Side-chain changes in a minibinder against acylphosphatase

Target, acylphosphatase: MTDETLRLTARITGVVQGVGFRYWTARKADELLLKGTVRNSADGSVELVAEGSAADVDSIVKWLHSSRAPGRVENVDFQVSDATGEFDDFRIID

Starting minibinder, 89 residues: PKKFKTVEEFLEDKEVQKAVKKIFKRELKKAAKTNLSFNKVIFNFQDKVAKELLEKFKGSLSEEKIIQAAFVIMDENYSYLENKLKKLR

Predicted structure:
């Protein structure tokens, strides 16, 4: 009622393409009931957009830094804003 | 000489690719007959891919790496499987 959903936008760099990273991210996002997208970018990074509660956004940011993510995350550059509400599920996109 | 050193080598093998295509074709036909959401379908597919590749290619690569390969397979084929399921339904 007083809390709003947040929008996480993150750019993840490292060894993050070709290692199943988007799929692991989608599974985690689904577990946290986050909605949004994850995609590979041409520069070798992964872009994540996720909307949900502040607690769930915090959880996926912490997860992105964990040693359990596939590949090797070297940096997570992220911003948080008010959610748009545009997503009805979480999807891997190209 | 069906030993591999890396997930990448395993995924490039024609017999592995053939096995994956067979799993996808079979499981897409099953899923098309259901009302399950794509996310539920895709998570079930990953389990089937992992189990069947572990059984069929036991000893060719560590079990940990075969499981990792299944995740890569699902990652790389996500959009393809979604589109195929939509067309079958």

The site comprised a target loop at Gly18 to Gly20, the helix that follows with Arg22, Tyr23, Trp24 and Arg27, and a strand bearing Phe90, Arg91 and Ile92. The binder met it with helices 3 and 4. All structures and binding effects described here were computed with a model, and none was measured. Each design was made from, and compared with, the best one so far, called the baseline.

1. The first design combined I42L/D75N. Binder Ile42, in helix 3, lay against target Tyr23 and hydrogen-bonded to it through its own backbone. Asp75, in helix 4, touched target Gly20, hydrogen-bonded to the backbone of Phe21, Arg22 and Tyr23, and formed a salt bridge with Arg22. The pair was computed to be strongly unfavorable, and no reliable bound structure emerged. Losing the aspartate's charge was a plausible cause, though neither change was isolated.

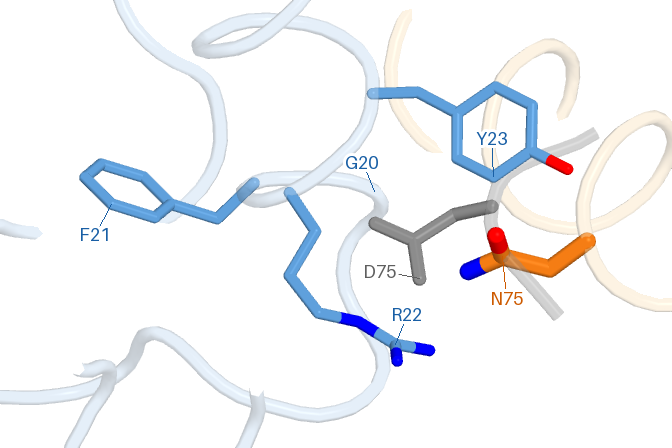
D75N, with the old side chain in gray, the new one in orange, and target Gly20, Phe21, Arg22 and Tyr23 in blue. The close-ups each come from a single predicted structure, whose polar contacts are dashed; some don't hold up in repeat predictions, and the text doesn't count them.

2. D75V changed only the aspartate at the start of the target helix. By the model, this design was far less likely to bind, and it could not be placed with confidence. The first turn of a helix exposes backbone NH groups that suit a carboxylate, and valine probably failed because it could neither accept their hydrogen bonds nor pair with target Arg22.

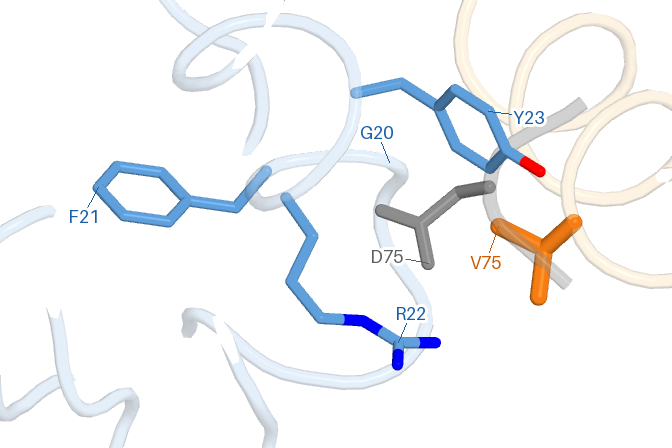
D75V beside target Gly20, Phe21, Arg22 and Tyr23.

3. Y78L replaced a helix 4 tyrosine that rested on target Ile92. The change was computed to be highly unfavorable, leaving the binder's position uncertain. The shorter, branched leucine may have fitted poorly against the target strand.

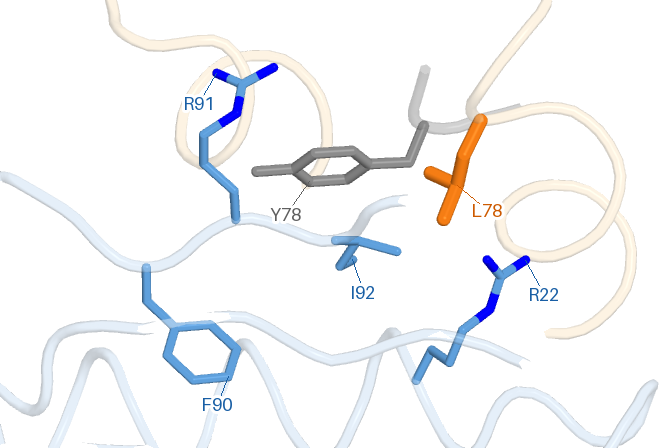
Y78L with target Arg22, Phe90, Arg91 and Ile92.

4. F71A removed a helix 4 ring that contacted target Tyr23, Trp24 and Arg27. The model rated this design far more likely to bind, and it became the baseline. Ala71 still touched Tyr23 and Trp24, and binder Asp47 gained a salt bridge to Arg27, although Ile42 lost its backbone hydrogen bond. The ring had probably crowded the target helix, so that a smaller side chain let its neighbors fit better.

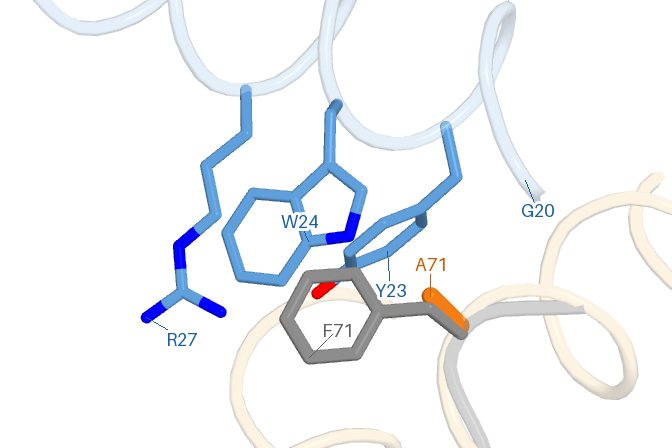
F71A with target Gly20, Tyr23, Trp24 and Arg27.

5. D75N/E82S altered two binder acids, Asp75 paired with target Arg22 and Glu82 paired with target Arg91. The result was computed to be very unfavorable, with no dependable complex. Removing the charged partners of both arginines likely mattered, but their shares could not be separated.

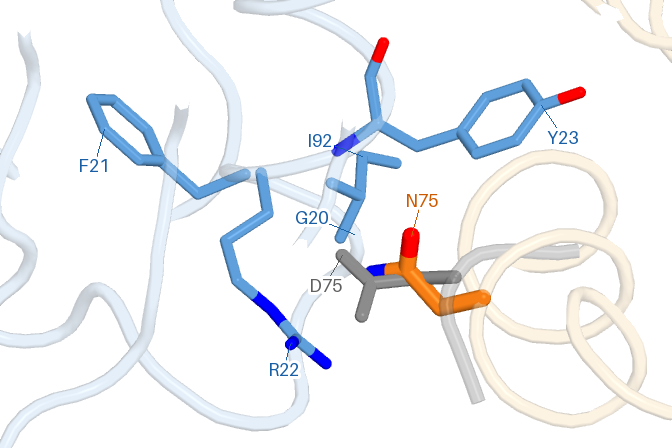
D75N with target Gly20 through Tyr23 and Ile92.

6. In A71Q/V72E, the original alanine touched target Tyr23 and Trp24, and the valine touched target Val19. Predicted binding became much less likely, and the model settled on no clear arrangement. Longer polar side chains may have been hard to accommodate on this largely nonpolar patch.

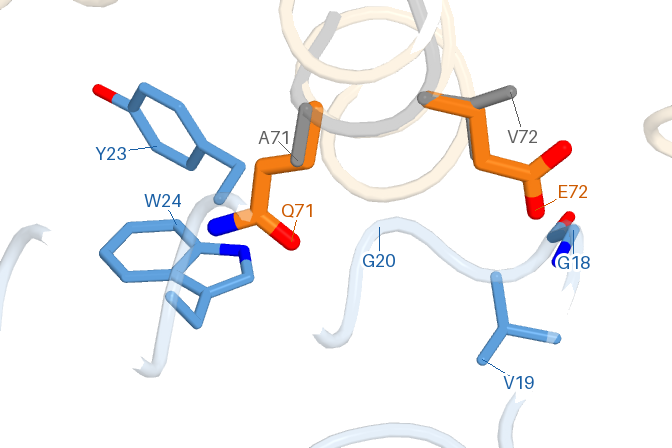
A71Q/V72E laid onto the earlier design's pose, near target Val19, Tyr23 and Trp24.

7. D75I put isoleucine in place of the aspartate that engaged target Arg22 and the helix backbone. It was computed to be strongly unfavorable and gave no trustworthy placement. As with valine, added hydrophobic surface apparently could not replace the carboxylate's polar bonds.

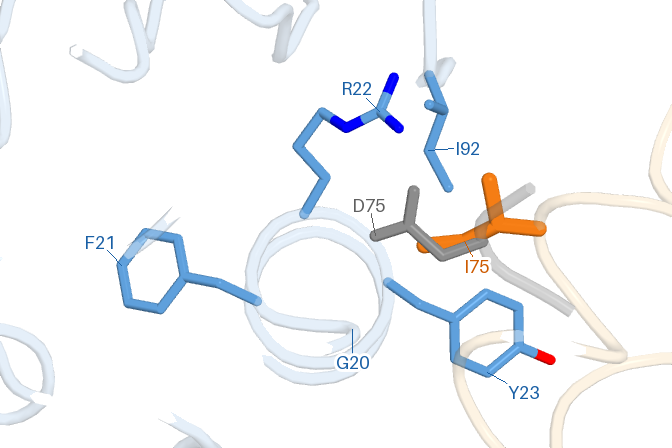
D75I beside target Gly20 through Tyr23 and Ile92.

8. V72S/D75R changed the binder's contact with target Val19 and its partner for target Arg22. This design was far less likely to bind, by the model, and its orientation was unresolved. Arginine would bring positive charge near Arg22, and serine would offer Val19 less nonpolar surface, so either could have contributed.

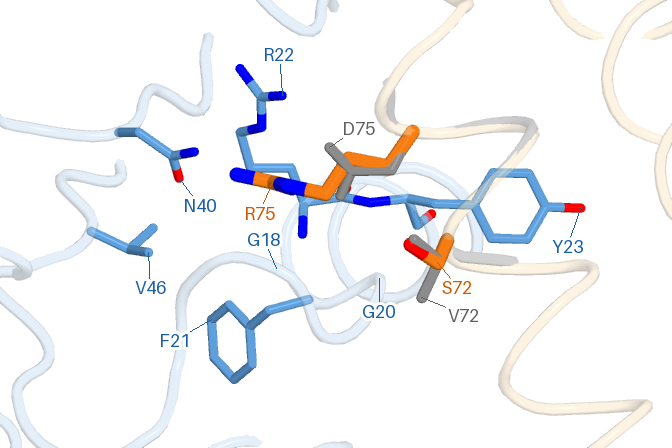
V72S/D75R overlaid on the earlier design's pose, with target Gly18, Gly20, Arg22 and Tyr23 among the residues drawn.

9. F43Y/A71I involved both helices. Binder Phe43 lay across target Tyr23, Ala26, Arg27 and Asp30, while Ala71 met Tyr23 and Trp24. Together the changes were computed to be highly unfavorable. Tyr43 kept only Tyr23 and Arg27, and Ile71 touched Gly20 and Trp24. Binder Gln68 gained a hydrogen bond to the backbone of target Val19, but Asn39 lost its bond to the backbone of target Phe90, and Asp47 lost its salt bridge. The extra bulk seemed to have shifted the binder.

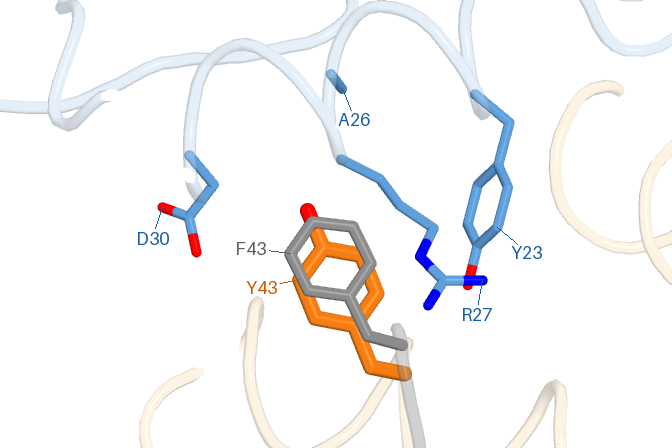
F43Y against target Tyr23, Ala26, Arg27 and Asp30.

10. I42T/Q68F replaced an isoleucine resting on target Tyr23 and a helix 4 glutamine that grazed target Val19. The model made binding much less likely and offered no firm structure. Threonine may have covered Tyr23 less well, or the new ring may have interfered near the loop.

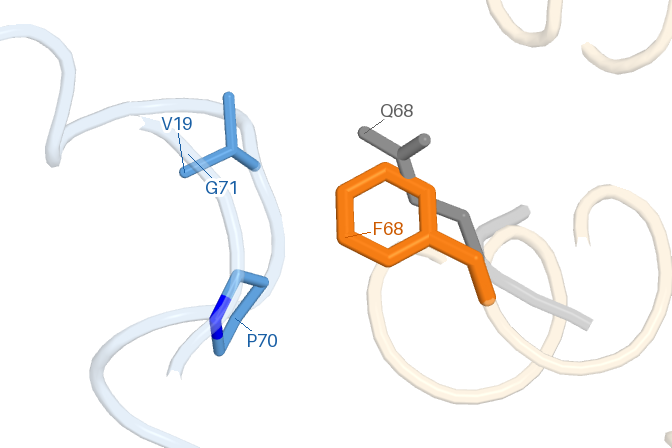
Q68F near target Val19, Pro70 and Gly71.

11. Next came Q46E/E76L. Binder Gln46 contacted target Tyr23 and hydrogen-bonded to Arg27, while Glu76 only brushed target Gly18. The combination was computed to be very unfavorable. Glu46 kept Tyr23 and formed a salt bridge with Arg27, and Ile42 regained its backbone hydrogen bond. However, Leu76 made no lasting contact, and Ala71 came away from Tyr23 and Trp24. That lost packing may have outweighed the new polar bonds.

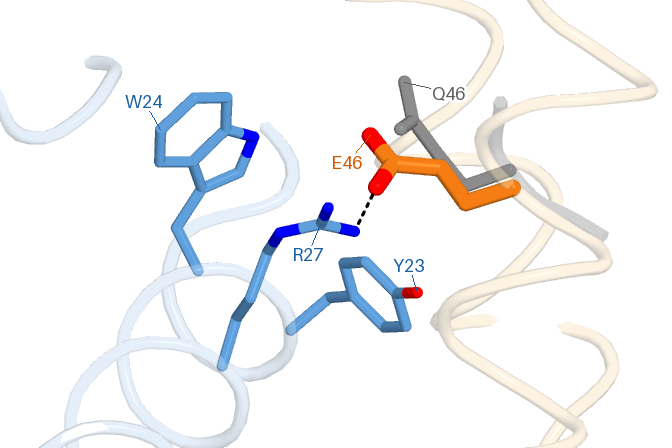
Q46E with target Tyr23, Trp24 and Arg27.

12. I42Y enlarged a helix 3 side chain that lay on target Tyr23. The design was more likely to bind, by the model, and the change joined F71A in the baseline. Tyr42 reached both Tyr23 and Ile92. Binder Asp75 added a backbone hydrogen bond to target Arg22 and Tyr78 gained contact with target Arg91, while Gln46 lost its bond to Arg27. The ring probably helped by spanning the target's helix and strand.

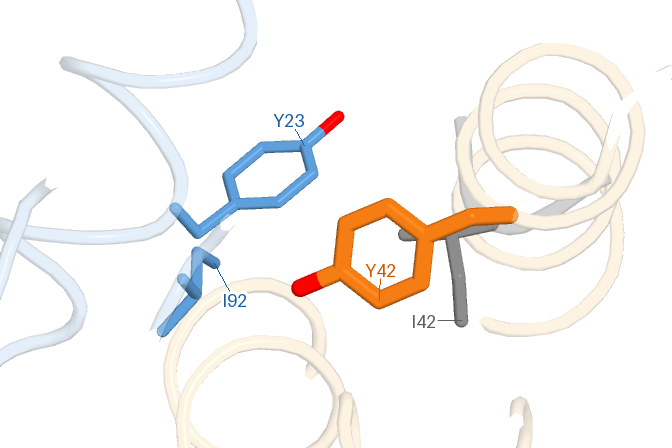
I42Y with target Tyr23 and Ile92.

13. M74Y exchanged a helix 4 methionine, also against target Tyr23, for a ring. This was computed to be unfavorable. Tyr74 touched the same residue, so the contacts did not explain the difference, though flexible methionine may have fitted the space more easily.

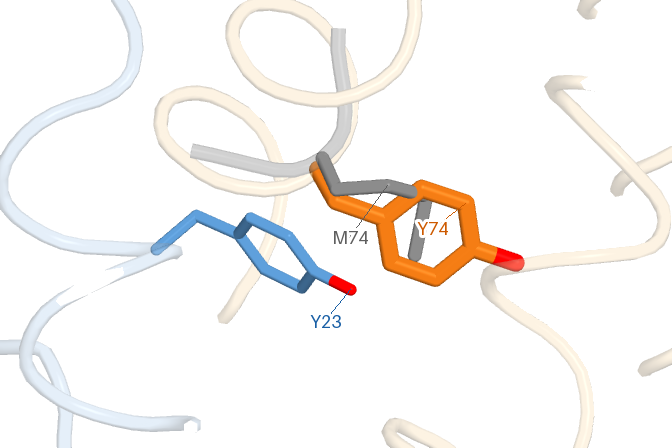
M74Y beside target Tyr23.

14. Q46Y/A71F placed rings where glutamine had touched target Tyr23 and alanine had touched Tyr23 and Trp24. By the model, binding was far less likely. Both new residues kept those partners, and Phe71 also reached target Pro70. The result agreed with design 4 in suggesting crowding at binder position 71, although Tyr46 could also have played a part.

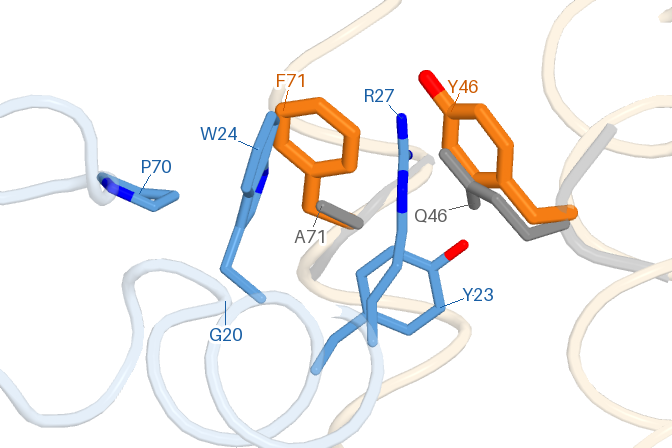
Q46Y/A71F with target Tyr23, Trp24, Arg27 and Pro70.

15. F43K/A71E introduced charges where binder Phe43 lay along the target helix and Ala71 met target Tyr23 and Trp24. The pair was computed to be strongly unfavorable, without a credible bound arrangement. Giving up the ring's packing and partly burying charged groups were both plausible costs.

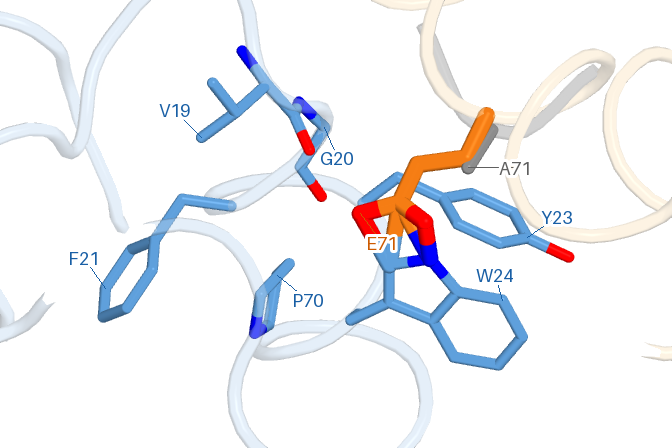
A71E near target Val19, Gly20, Tyr23 and Trp24.

16. Y78E replaced the tyrosine lying on target Arg91 and Ile92. The model judged this design much less likely to bind and could not position it reliably. Despite the nearby arginine, this position appeared to need nonpolar surface more than a complementary charge.

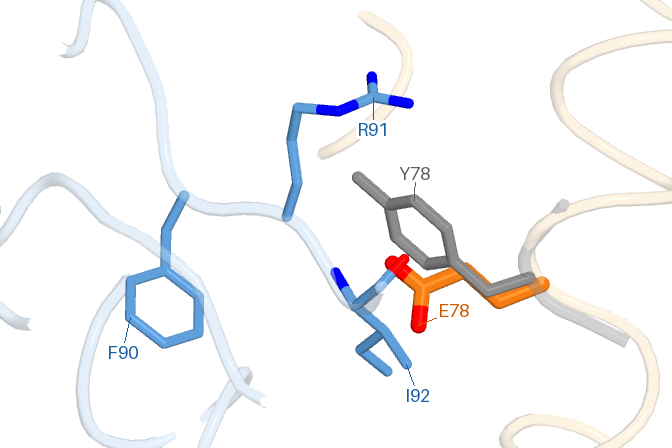
Y78E laid onto the earlier design's pose, beside target Phe90, Arg91 and Ile92.

17. F45I/Q46G changed neighbors in helix 3. Phe45 had no consistent target contact, and Gln46 leaned on target Tyr23. The design was computed to be favorable, and both changes entered the baseline. Ile45 likewise made no regular contact, and Gly46 only skimmed Tyr23. The contacts did not account for the gain, and neither change could be credited alone.

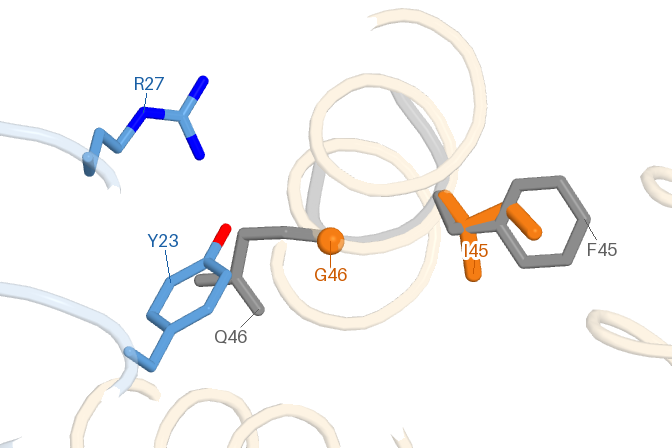
F45I/Q46G with target Tyr23 and Arg27.

18. D47P/V72I replaced the aspartate paired with target Arg27 and the valine on target Val19. The design was about as likely to bind as the baseline, by the model, and was not kept. Pro47 made only glancing contact with Tyr23 and Arg27, while Ile72 touched Gly18 as well as Val19. Either the salt bridge mattered little or the added loop contact offset its loss.

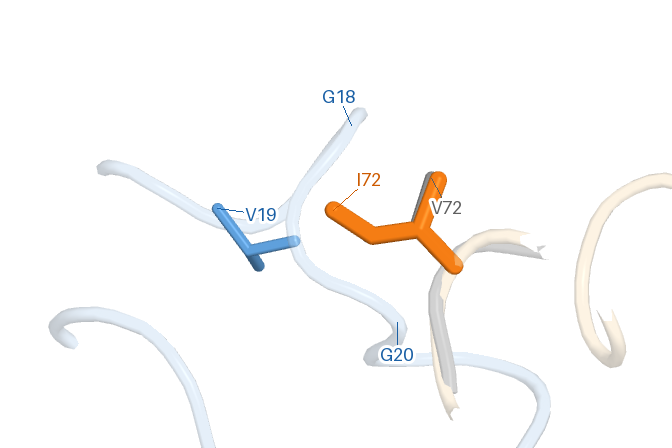
V72I beside target Gly18, Val19 and Gly20.

19. Y78M substituted methionine for the tyrosine on target Arg91 and Ile92. The change was computed to be roughly neutral, and the baseline stood. Met78 kept both contacts, binder Asn39 gained a hydrogen bond to Arg91, and Tyr42 lost touch with Ile92. Taken with the leucine and glutamate results, this suggested a need for reach and nonpolar surface, with the ring itself optional.

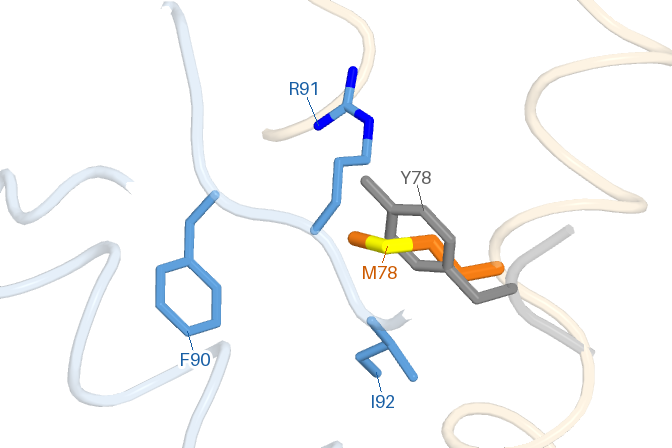
Y78M with target Phe90, Arg91 and Ile92.

The best overall was design 17, which carried I42Y/F45I/Q46G/F71A. By the model, it was far more likely to bind than the start, and its interface was predicted with confidence.

Final sequence: PKKFKTVEEFLEDKEVQKAVKKIFKRELKKAAKTNLSFNKVYFNIGDKVAKELLEKFKGSLSEEKIIQAAAVIMDENYSYLENKLKKLR

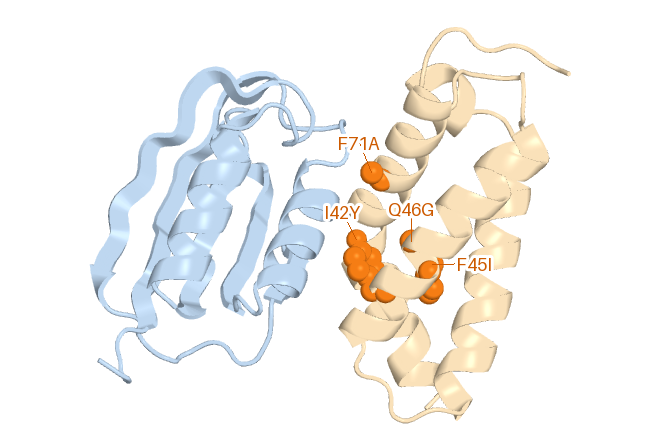
The whole final complex, with the target in pale blue, the binder in pale orange and the side chains of I42Y/F45I/Q46G/F71A as orange spheres.

The predictions favored an aspartate at binder position 75, hydrogen-bonded to the start of the target helix and paired with target Arg22. Every design that replaced it fared far worse, including the single changes to valine and isoleucine. Around target Tyr23, they favored binder Phe43 along the helix, a flexible Met74, a tyrosine at 42 that also reached target Ile92, and a small residue at 71. Alanine there was much better than phenylalanine, and all designs that enlarged it again did far worse, though each carried a second change.

Along the target strand, the predictions favored a long, largely nonpolar side chain at binder position 78, either tyrosine or methionine, over leucine or glutamate. The best design also kept Asn39 bonded to the backbone of target Phe90 and Glu82 paired with target Arg91, though neither was tested alone. Valine or isoleucine at 72 covered target Val19. Position 46 tolerated glycine alongside F45I, and the Asp47 salt bridge was dispensable alongside V72I. The main things to avoid, by the model, were loss of the carboxylate at 75, bulk at 71, tyrosine at 74 and, probably, charged side chains at the packing positions 43, 71 and 72.